The target is a transposase from Bacillaceae.

Target sequence: MYQRARRTFTAEFKQQMVQLYLNGKPRKDIIREYELTPSSLDKWINQHQTTGSFQEKDNLTPEQKEIQELRKRNKQLEMENDILKQAAPILGRK

Starting antibody Fv, with heavy (HC) and light (LC) chains each numbered sequentially: VH: EVQLVESGGGLVQPGGSLRLSCAASEITNFYGRMRWVRQAPGKGLEWVSDIFGPSDPNYADSVKGRFSISRDNSKNTMYLQMSDLRAEDTAVYYCARFEYAGDDIFEVWGQGTTVTVSS VL: DIQMTQSPASLSASVGDRVTISCQASQDIDDDVNWYQHKPGRAPKLLIFDTSKRPTGVPSRFSGSGSGTHFTLTISSLQPEDIATYYCLQDFTDVMTFGGGTKVEIK

In silico complex, binder last:
């Protein structure tokens, strides 16, 4: 019986994938575009939440948390736009 | 401590509909996975459906097109809308939620709700 | 869909015995196997996740191993309270699949 070699991922790559998701990129698009498994991405996202800023002991209301998420979404869109702007001249150069 | 309570089970005729609810005592993590698992009489466990975060549903082939999972974060509640019910859908339906805590995991289950599809 | 073939379907063993349950996947699923204990009238309980990791609170006599397509759950010293049906679950894809179960009884 043959087993396939397992892929390994750097901590930086995992963090980048989680950040794409948290900033609004659809989960299934990340899985498809980066050739990930659902289980890997879901685990990384959940682990990040339990060790990151979403483990709040503060008295944040649901509304305050939603506002925080919307602000993160706006920053994500700006970051993706900036990345695309930086990449466009490079990709178009021949 | 998170607790899950299922409701909405009962007796229904073939072709009928039911909506199951899974109420969580607290949900502050919008990106956790919630799922439905069922066990028919005399059978093993069967994964039915889950939803990741606010809007990523998935279904077993046996229920695809007939069942719809959804989540209402304002009520900390997950739903399973079941339509076109068949005798083989008779089962105890469990809801579950899991989250990672570092390298550990918390998985919480409800006590189950019984759906009986019989004429 | 990924099939999970579990063996044996049932077994009987004495208290203190080492028990091994096998699960075979129809394709390579990395380490994406979880093991559940299910007792009649109770909700399933997670024993092992990601092939070999044991959640806090699960007795150390439960261990898991394997990779790729072949996975095992081991109970190092069977106890009376371990009478249950055990299931593997793959979560490698968004369409999850349980094995058929292994009923464990005490002789």
């Amino acid at each position: 019986m043959y087993q396939r070699a397992r892929r390994t991922f750097t901590a930086e790559f995992k963090q980048q994938m989680v950040q794409l998701y948290l900033n609004g990129k659809p989960r299934k698009d990340i899985i498809r575009e980066y050739e990930l498994t659902p289980s890997s991405l879901d685990k990384w996202i959940n682990q990040h939440q339990t060790t990151g800023s979403f483990q709040e002991k503060d008295n944040l209301t649901p509304e305050q948390k939603e506002i925080q998420e919307l602000r993160k979404r706006n920053k994500q869109l700006e970051m993706e736009n900036d990345i695309l702007k930086q990449a466009a001249p490079i990709l178009g150069r021949k | 401590e998170v607790q899950l309570v299922e409701s909405g089970g009962g007796l229904v005729q073939p072709g009928g509909s039911l909506r199951l609810s899974c109420a969580a005592s607290e949900i502050t993590n919008f990106y956790g996975r919630m799922r439905w698992v069922r066990q028919a009489p005399g059978k093993g466990l069967e994964w039915v459906s889950d939803i990741f975060g606010p809007s990523d549903p998935n279904y077993a082939d046996s229920v695809k097109g007939r069942f719809s999972i959804s989540r209402d974060n304002s009520k900390n509640t997950m739903y399973l809308q079941m339509s076109d019910l068949r005798a083989e859908d008779t089962a105890v339906y469990y809801c579950a939620r899991f989250e990672y805590a570092g390298d550990d995991i918390f998985e919480v289950w409800g006590q189950g709700t019984t759906v009986t599809v019989s004429s | 869909d990924i099939q999970m073939t579990q063996s044996p379907a049932s077994l009987s063993a004495s208290v203190g015995d080492r028990v091994t349950i096998s699960c075979q996947a129809s394709q390579d699923i990395d380490d994406d196997v979880n093991w559940y204990q299910h007792k009649p009238g109770r909700a399933p309980k997670l024993l092992i996740f990601d092939t070999s990791k044991r959640p806090t609170g699960v007795p150390s006599r439960f261990s898991g191993s394997g990779s790729g397509t072949h996975f095992t759950l081991t109970i190092s010293s069977l106890q009376p309270e371990d009478i249950a049906t055990y299931y593997c679950l793959q979560d490698f894809t968004d369409v999850m699949t349980f094995g058929g179960g292994t009923k464990v009884e005490i002789k």

Every structure described here, and every gain, loss or lack of effect, is computed rather than measured.

## Step 1: HC Tyr100

HC Tyr100→Trp enlarges a CDR-H3 residue that lies against target Lys43 and hydrogen-bonds through its backbone to target Asn46. Predicted binding is essentially unchanged, and the starting design remains the parent. Tryptophan keeps both interactions and also packs against Asn46, so there seems to be room for the larger ring, though no clear reward.

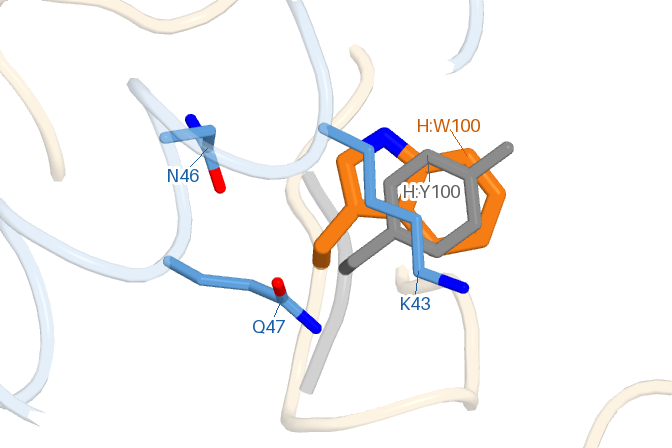
HC Tyr100→Trp, with the old side chain in gray, the new one in orange, and target Lys43, Asn46 and Gln47 in blue. Only one of the repeated predictions is pictured each time, with dashes for its possible hydrogen bonds; the text goes by what most predictions agree on, which may be fewer bonds.

## Step 2: HC Phe52

HC Phe52→Tyr adds a hydroxyl to a CDR-H2 ring nestled among target Tyr21, Arg27, Asp42 and Ile45. The variant is a poorer predicted binder and is dropped. It cannot be placed reliably on the target, but the hydroxyl may be hard to accommodate in this partly hydrophobic site.

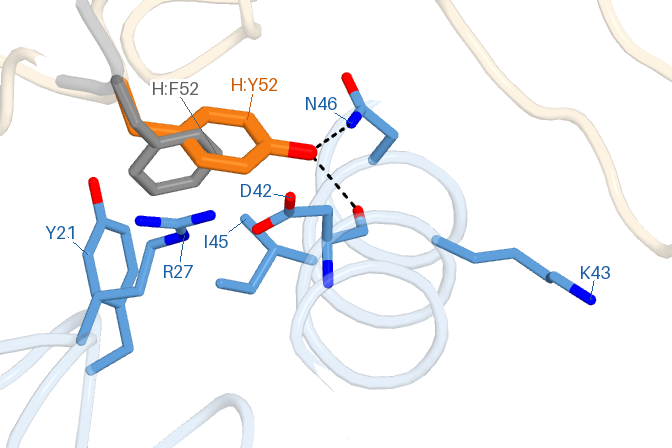
HC Phe52→Tyr with target Tyr21, Arg27, Asp42 and Ile45.

## Step 3: HC Gly102

HC Gly102→Ala adds a methyl group where the CDR-H3 backbone hydrogen-bonds to target Gln47. The result is about level by the score, so the parent stands. Alanine only grazes Gln47, while LC Asp32 gains a salt bridge to target Lys43, perhaps offsetting the lost bond.

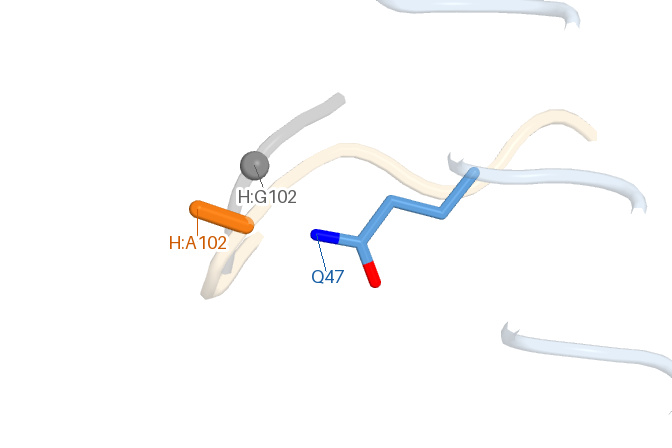
HC Gly102→Ala beside target Gln47.

## Step 4: Position 30 in both chains

HC Phe30→Lys and LC Asp30→Tyr replace residues that just brush target Gln49 and Arg6, respectively. Predicted binding hardly moves, and neither mutation is kept. The lysine finds no lasting partner and the tyrosine rests against target Arg4, which suggests that both positions are peripheral.

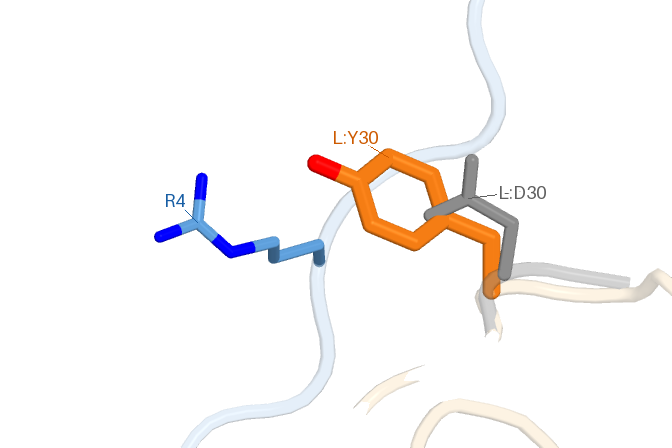
LC Asp30→Tyr beside target Arg4.

## Step 5: HC Pro54 and Tyr100

HC Pro54→Asn changes a CDR-H2 residue in glancing contact with target Tyr21, and HC Tyr100→Pro replaces the partner of target Lys43 and Asn46. The pair is predicted to diminish binding and is discarded. No dependable pose emerges. Proline removes the ring at HC 100 and constrains a backbone that bonded to the target, but either mutation could be responsible.

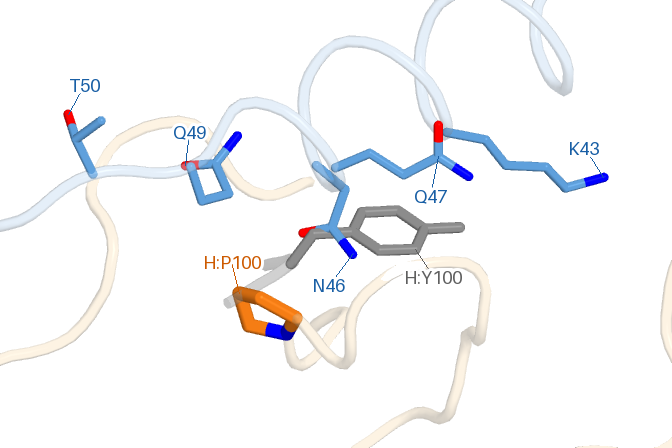
HC Tyr100→Pro with target Lys43, Asn46 and Gln47.

## Step 6: CDR-H1 and LC Phe92

HC Asn29→Pro, HC Phe30→Trp and HC Tyr31→Ser come with LC Phe92→Lys. The three original HC residues reach target Gln49, the asparagine by a hydrogen bond, and the tyrosine also covers target Tyr21, Leu22 and Ile45. LC Phe92 sits on target Thr37.

The variant is inferior by the score and is set aside. Its placement is uncertain, though lost aromatic packing or an added lysine near a basic surface could each contribute.

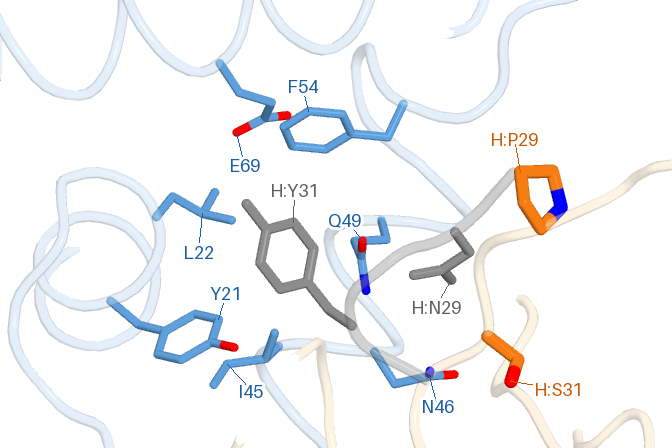
HC Tyr31→Ser and HC Asn29→Pro overlaid on the parent's pose, with target Tyr21, Leu22, Ile45 and Gln49.

## Step 7: HC Arg33 and Pro54

HC Arg33→Ala is paired with HC Pro54→Ile. The CDR-H1 arginine forms a salt bridge with target Asp42, close to the like charge of target Arg27, while the proline skims target Tyr21. Predicted binding is reduced, and the parent is retained. Losing the salt bridge is a plausible cause, although there is no trustworthy pose to check.

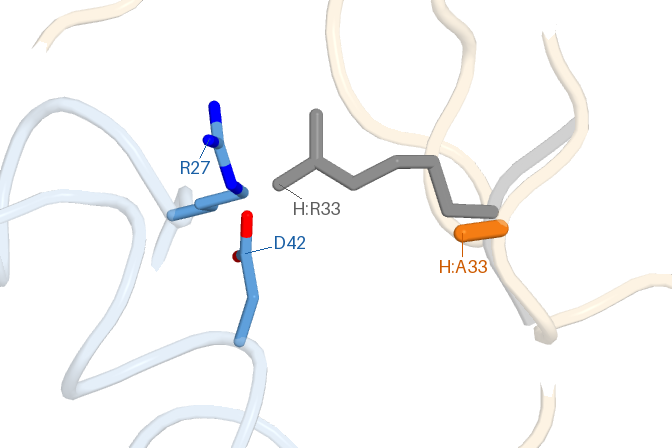
HC Arg33→Ala overlaid on the parent's pose, with target Arg27 and Asp42.

## Step 8: CDR-H1, H3 and L3

The mutations are HC Asn29→Leu, HC Tyr100→Trp, HC Gly102→Glu and LC Phe92→Asp. The original HC residues hydrogen-bond to target Gln49, Asn46 and Gln47, respectively, and the phenylalanine meets target Thr37. This is a poorer predicted binder and goes no further. Its contacts are unresolved, but since the tryptophan is neutral alone, suspicion falls on the other three.

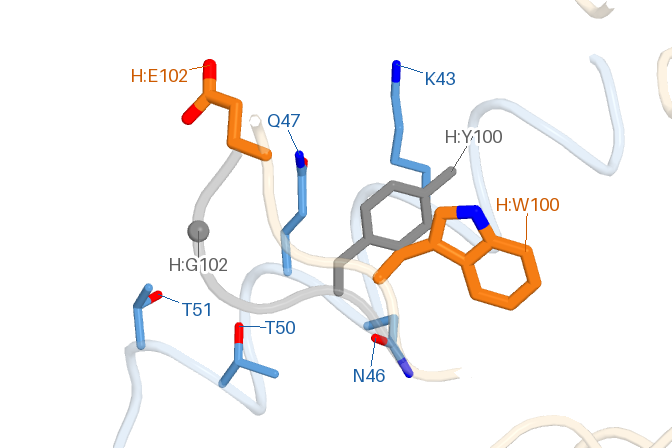
HC Tyr100→Trp and HC Gly102→Glu overlaid on the parent's pose, with target Lys43, Asn46 and Gln47.

## Step 9: LC Asp31 and Asp32

LC Asp31→Ser and LC Asp32→Leu remove two CDR-L1 acids, one salt-bridged to target Arg6 and the other hydrogen-bonded to target Ser39. Predicted binding stays about the same, so the parent keeps both aspartates. In a shifted pose, the serine hydrogen-bonds to Arg6 and the leucine leans on target Thr37, apparently an even trade.

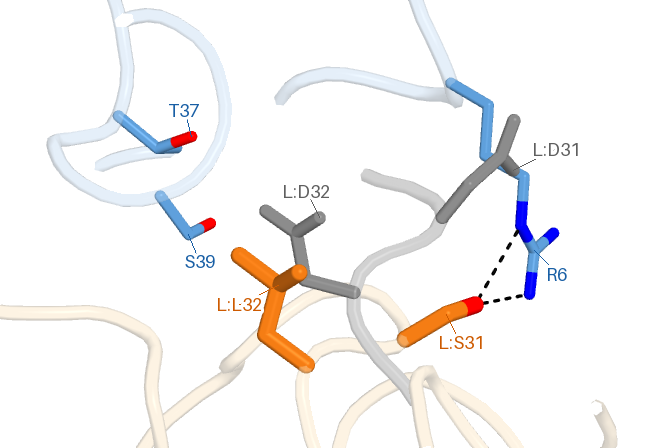
LC Asp31→Ser and LC Asp32→Leu with target Arg6, Thr37 and Ser39.

## Step 10: LC Asp91

LC Asp91→Tyr replaces a CDR-L3 residue that scarcely reaches target Ser39. The mutation is predicted to boost binding, and the variant becomes the parent. Tyrosine packs against Ser39, and LC Asp30 gains a salt bridge to target Arg4. The ring probably fills space that the short aspartate leaves open.

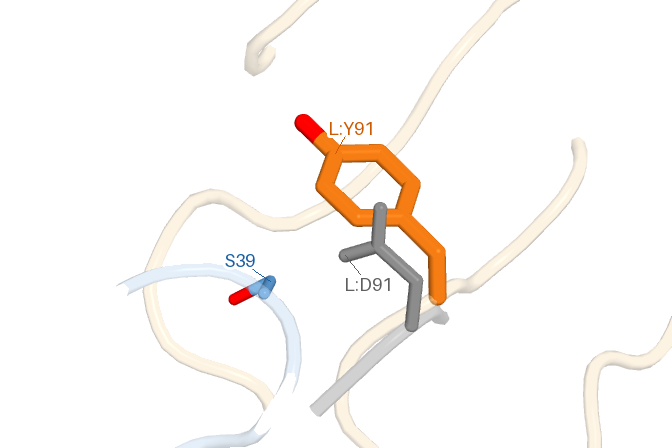
LC Asp91→Tyr beside target Ser39.

## Step 11: HC Tyr31 and Asn58

HC Tyr31→Asn removes the ring spanning target Tyr21, Leu22, Ile45 and Gln49, while HC Asn58→Asp puts a charge on a CDR-H2 residue hydrogen-bonded to target Lys28. Predicted binding is improved, and both are carried forward.

HC Asn31 hydrogen-bonds to Gln49 and lies against it, as HC Asn29 loses its packing there. HC Asp58 now forms a salt bridge with Lys28. That charge pairing is an attractive explanation, but the two contributions cannot be separated.

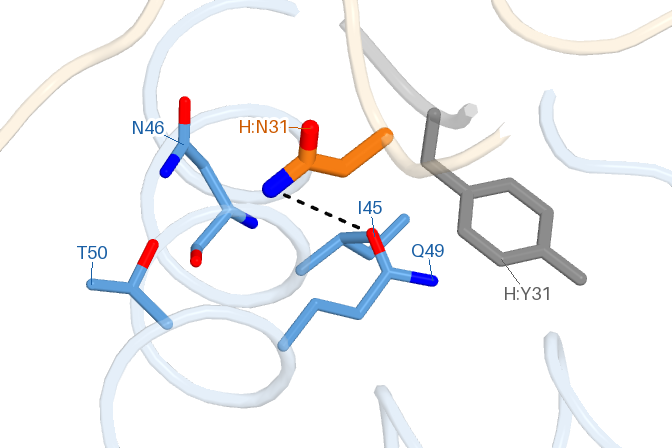
HC Tyr31→Asn with target Ile45, Asn46, Gln49 and Thr50.

## Step 12: Around target Asp42 and Ser39

HC Arg33→Asn and HC Phe52→Asp replace the salt bridge and the ring at target Asp42. LC Asp32→His and LC Tyr91→Ala change both partners of target Ser39. The variant is far inferior by the score and is rejected. No convincing complex is modelled, perhaps because several central contacts are removed together.

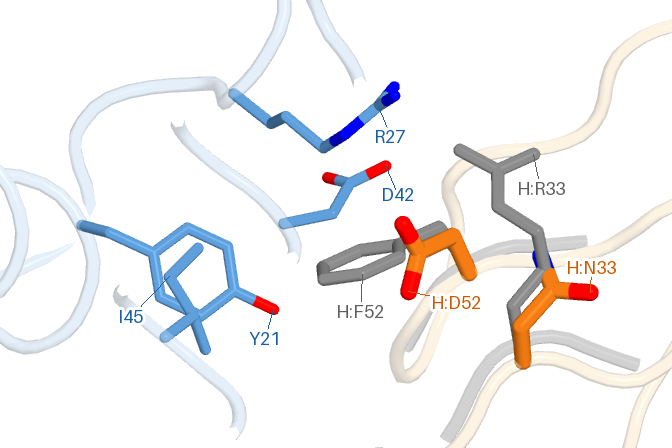
HC Phe52→Asp and HC Arg33→Asn overlaid on the parent's pose, with target Tyr21, Arg27, Asp42 and Ile45.

## Step 13: HC Arg33 and Phe52

HC Arg33→Tyr and HC Phe52→His put polar aromatics in place of the same two partners of target Asp42. Predicted binding is reduced, leaving the parent in place. The tyrosine touches Asp42 without pairing with its charge, and the histidine packs only against target Arg27, giving up target Tyr21, Asp42 and Ile45. Relieving the repulsion from Arg27 seems insufficient to cover these losses.

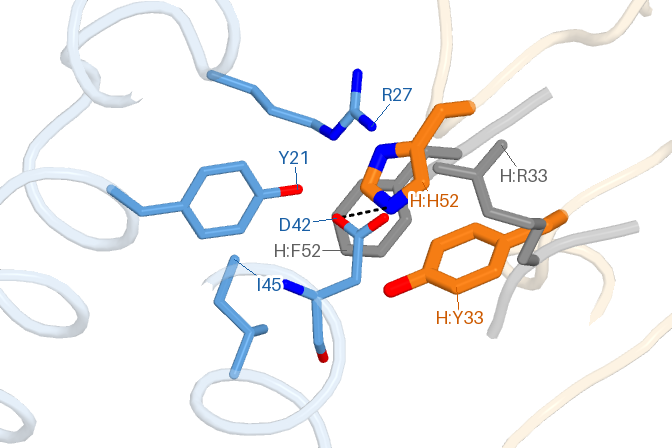
HC Phe52→His and HC Arg33→Tyr with target Tyr21, Arg27, Asp42 and Ile45.

## Step 14: CDR-H1, H3 and L1

This step combines HC Asn29→Pro, HC Arg33→Lys, HC Tyr100→Trp and LC Asp32→Glu. The asparagine now has no persistent contact. On the target, the arginine pairs with Asp42, the tyrosine engages Lys43 and Asn46, and the aspartate bonds to Ser39. The combination is a better predicted binder and becomes the parent.

The pose shifts, with HC Lys33 preserving the salt bridge and HC Pro29 still unengaged. HC Trp100 spreads over Asp42, Lys43 and Asn46, and LC Glu32 hydrogen-bonds to both target Thr37 and Ser39. HC Asp56 trades its salt bridges for a hydrogen bond to target Tyr21, while HC Asp58 picks up target Arg27. Glutamate's reach and the broader ring may both help, although tryptophan alone was neutral earlier.

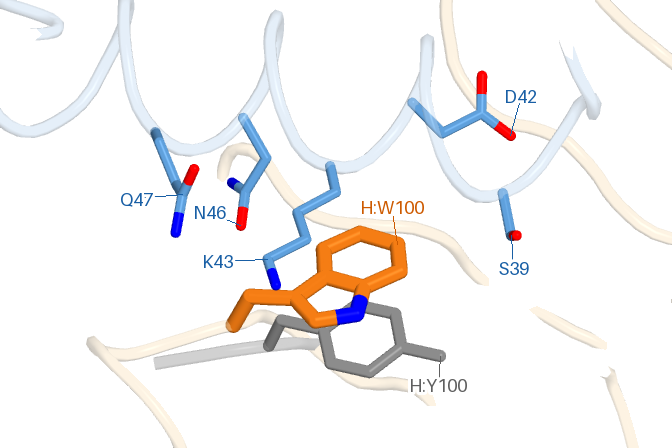
HC Tyr100→Trp with target Asp42, Lys43, Asn46 and Gln47.

## Step 15: HC Lys33 and Asp56

HC Lys33→Leu and HC Asp56→Asn neutralize two charges. The lysine pairs with target Asp42, and the aspartate bonds to target Tyr21 while lying against target Arg27. Predicted binding is sharply reduced, and neither is kept. In the altered pose, leucine hardly reaches Asp42, asparagine retains only the Arg27 contact, and HC Trp100 comes off Asp42. This again suggests that HC 33 needs a positive charge, though the second mutation may share the blame.

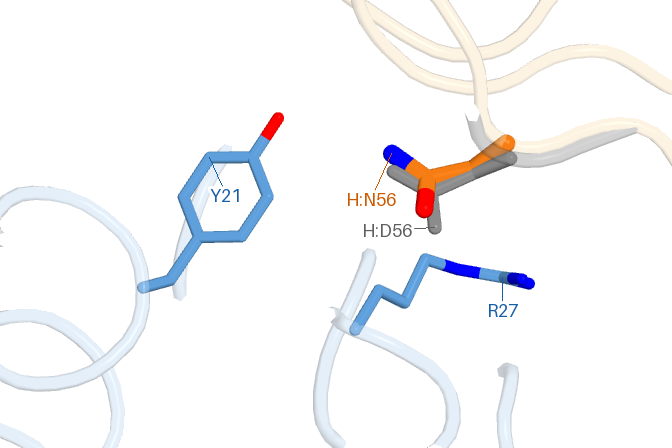
HC Asp56→Asn with target Tyr21 and Arg27.

## Step 16: CDR-H1, H2, L1 and L3

HC Asn31→Lys and HC Phe52→Glu accompany LC Asp30→Asn and LC Tyr91→Thr. On the target, HC Asn31 engages Asn46 and Gln49, HC Phe52 covers Asp42 and Ile45, LC Asp30 grazes Arg4, and LC Tyr91 rests on Ser39. The result is a much poorer predicted binder and is abandoned. With its pose undetermined, the loss of two packing rings is only a likely explanation.

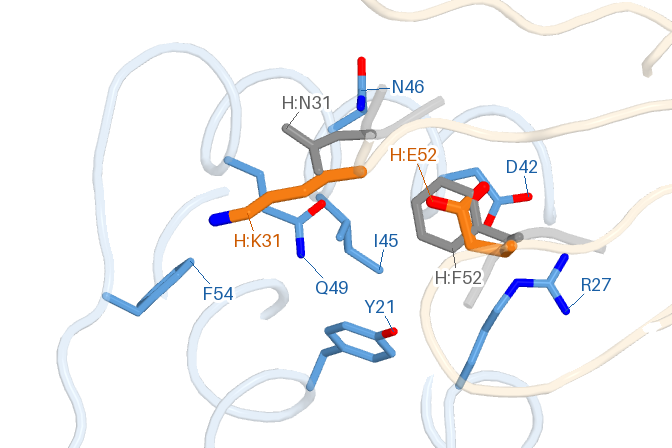
HC Phe52→Glu and HC Asn31→Lys with target Asp42, Ile45, Asn46 and Gln49.

## Step 17: LC Thr93

LC Thr93→Trp enlarges a CDR-L3 residue that lightly touches target Pro38. It is predicted to diminish binding, so threonine stays. The indole merely skims target Leu36, Thr37 and Pro38, the pose moves, and LC Asp94 loses its salt bridges to target Arg27 and Lys28. The bulk appears to displace useful contacts without replacing them.

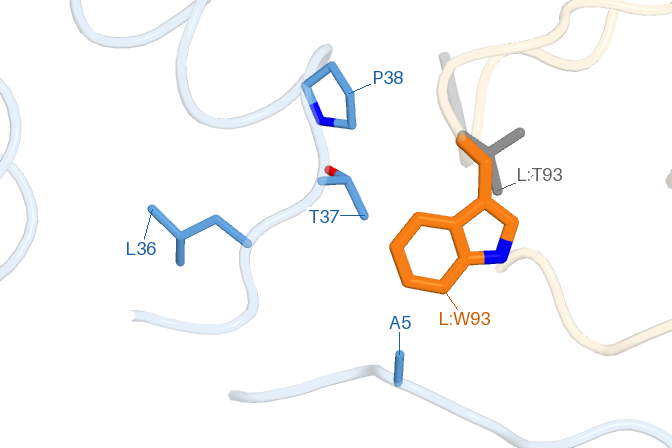
LC Thr93→Trp with target Leu36, Thr37 and Pro38.

## Step 18: Two methionines, LC Asp30 and Phe92

HC Met34→Leu and LC Met96→Leu change residues without stable target contacts. Alongside them, LC Asp30→Glu lengthens the acid near target Arg4, and LC Phe92→Tyr modifies the ring on target Thr37. The variant is superior by the score, and all four are adopted.

The leucines stay out of contact, the glutamate brushes target Arg6 and Thr37, and the tyrosine remains on Thr37. HC Asp56 loses its hydrogen bond to target Tyr21. These contacts do not explain the gain.

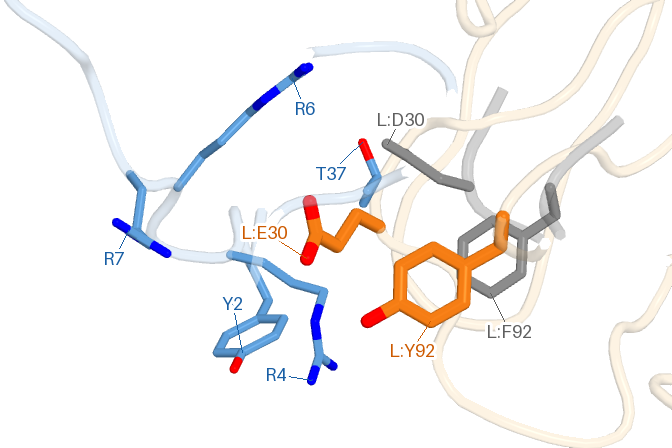
LC Phe92→Tyr and LC Asp30→Glu with target Arg4, Arg6 and Thr37.

## What the predictions favor

The best design overall comes from step 18: VH: EVQLVESGGGLVQPGGSLRLSCAASEITPFNGKLRWVRQAPGKGLEWVSDIFGPSDPDYADSVKGRFSISRDNSKNTMYLQMSDLRAEDTAVYYCARFEWAGDDIFEVWGQGTTVTVSS VL: DIQMTQSPASLSASVGDRVTISCQASQDIEDEVNWYQHKPGRAPKLLIFDTSKRPTGVPSRFSGSGSGTHFTLTISSLQPEDIATYYCLQYYTDVLTFGGGTKVEIK

It carries the mutations of steps 10, 11, 14 and 18 and is a far better predicted binder than the start, with an interface modelled at moderate confidence.

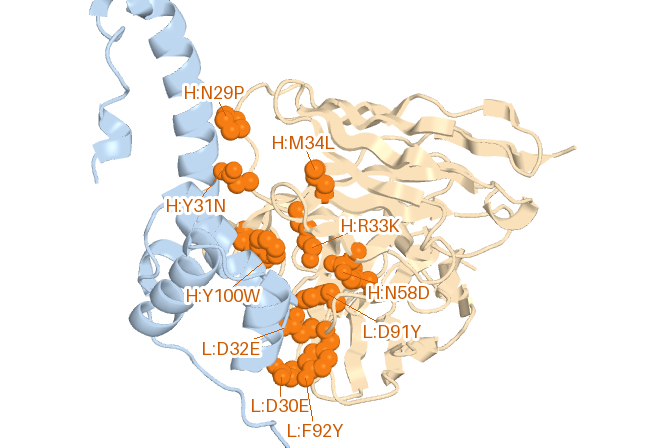
The final complex, with the target in pale blue, the binder in pale orange, and side chains that differ from the start as orange spheres.

The predictions favor a largely acidic binder with one well-placed positive charge. HC Asp56, HC Asp58 and LC Asp94 pair with target Arg27 and Lys28, while LC Asp28 and the more replaceable LC Asp31 meet target Arg4 and Arg6. Lysine or arginine belongs at HC 33, opposite target Asp42. Every variant lacking that charge fares worse, although each also carries other mutations.

Aromatic rings supply much of the packing: HC Phe52 on target Asp42 and Ile45, tyrosine or tryptophan at HC 100 on target Lys43, LC Tyr91 on target Ser39, and phenylalanine or tyrosine at LC 92 on target Thr37. Of these, only LC Tyr91 gives a predicted gain as a lone mutation. Around them, LC Glu32 hydrogen-bonds to Thr37 and Ser39, and the backbones of HC 31, 100 and 102 engage target Asn46 or Gln47.

The predictions argue against more polar replacements for HC Phe52, even tyrosine, and against tryptophan's bulk at LC 93. With less certainty, since the mutations come in groups, they also disfavor a neutral HC 33, proline at HC 100 and small side chains at LC 91.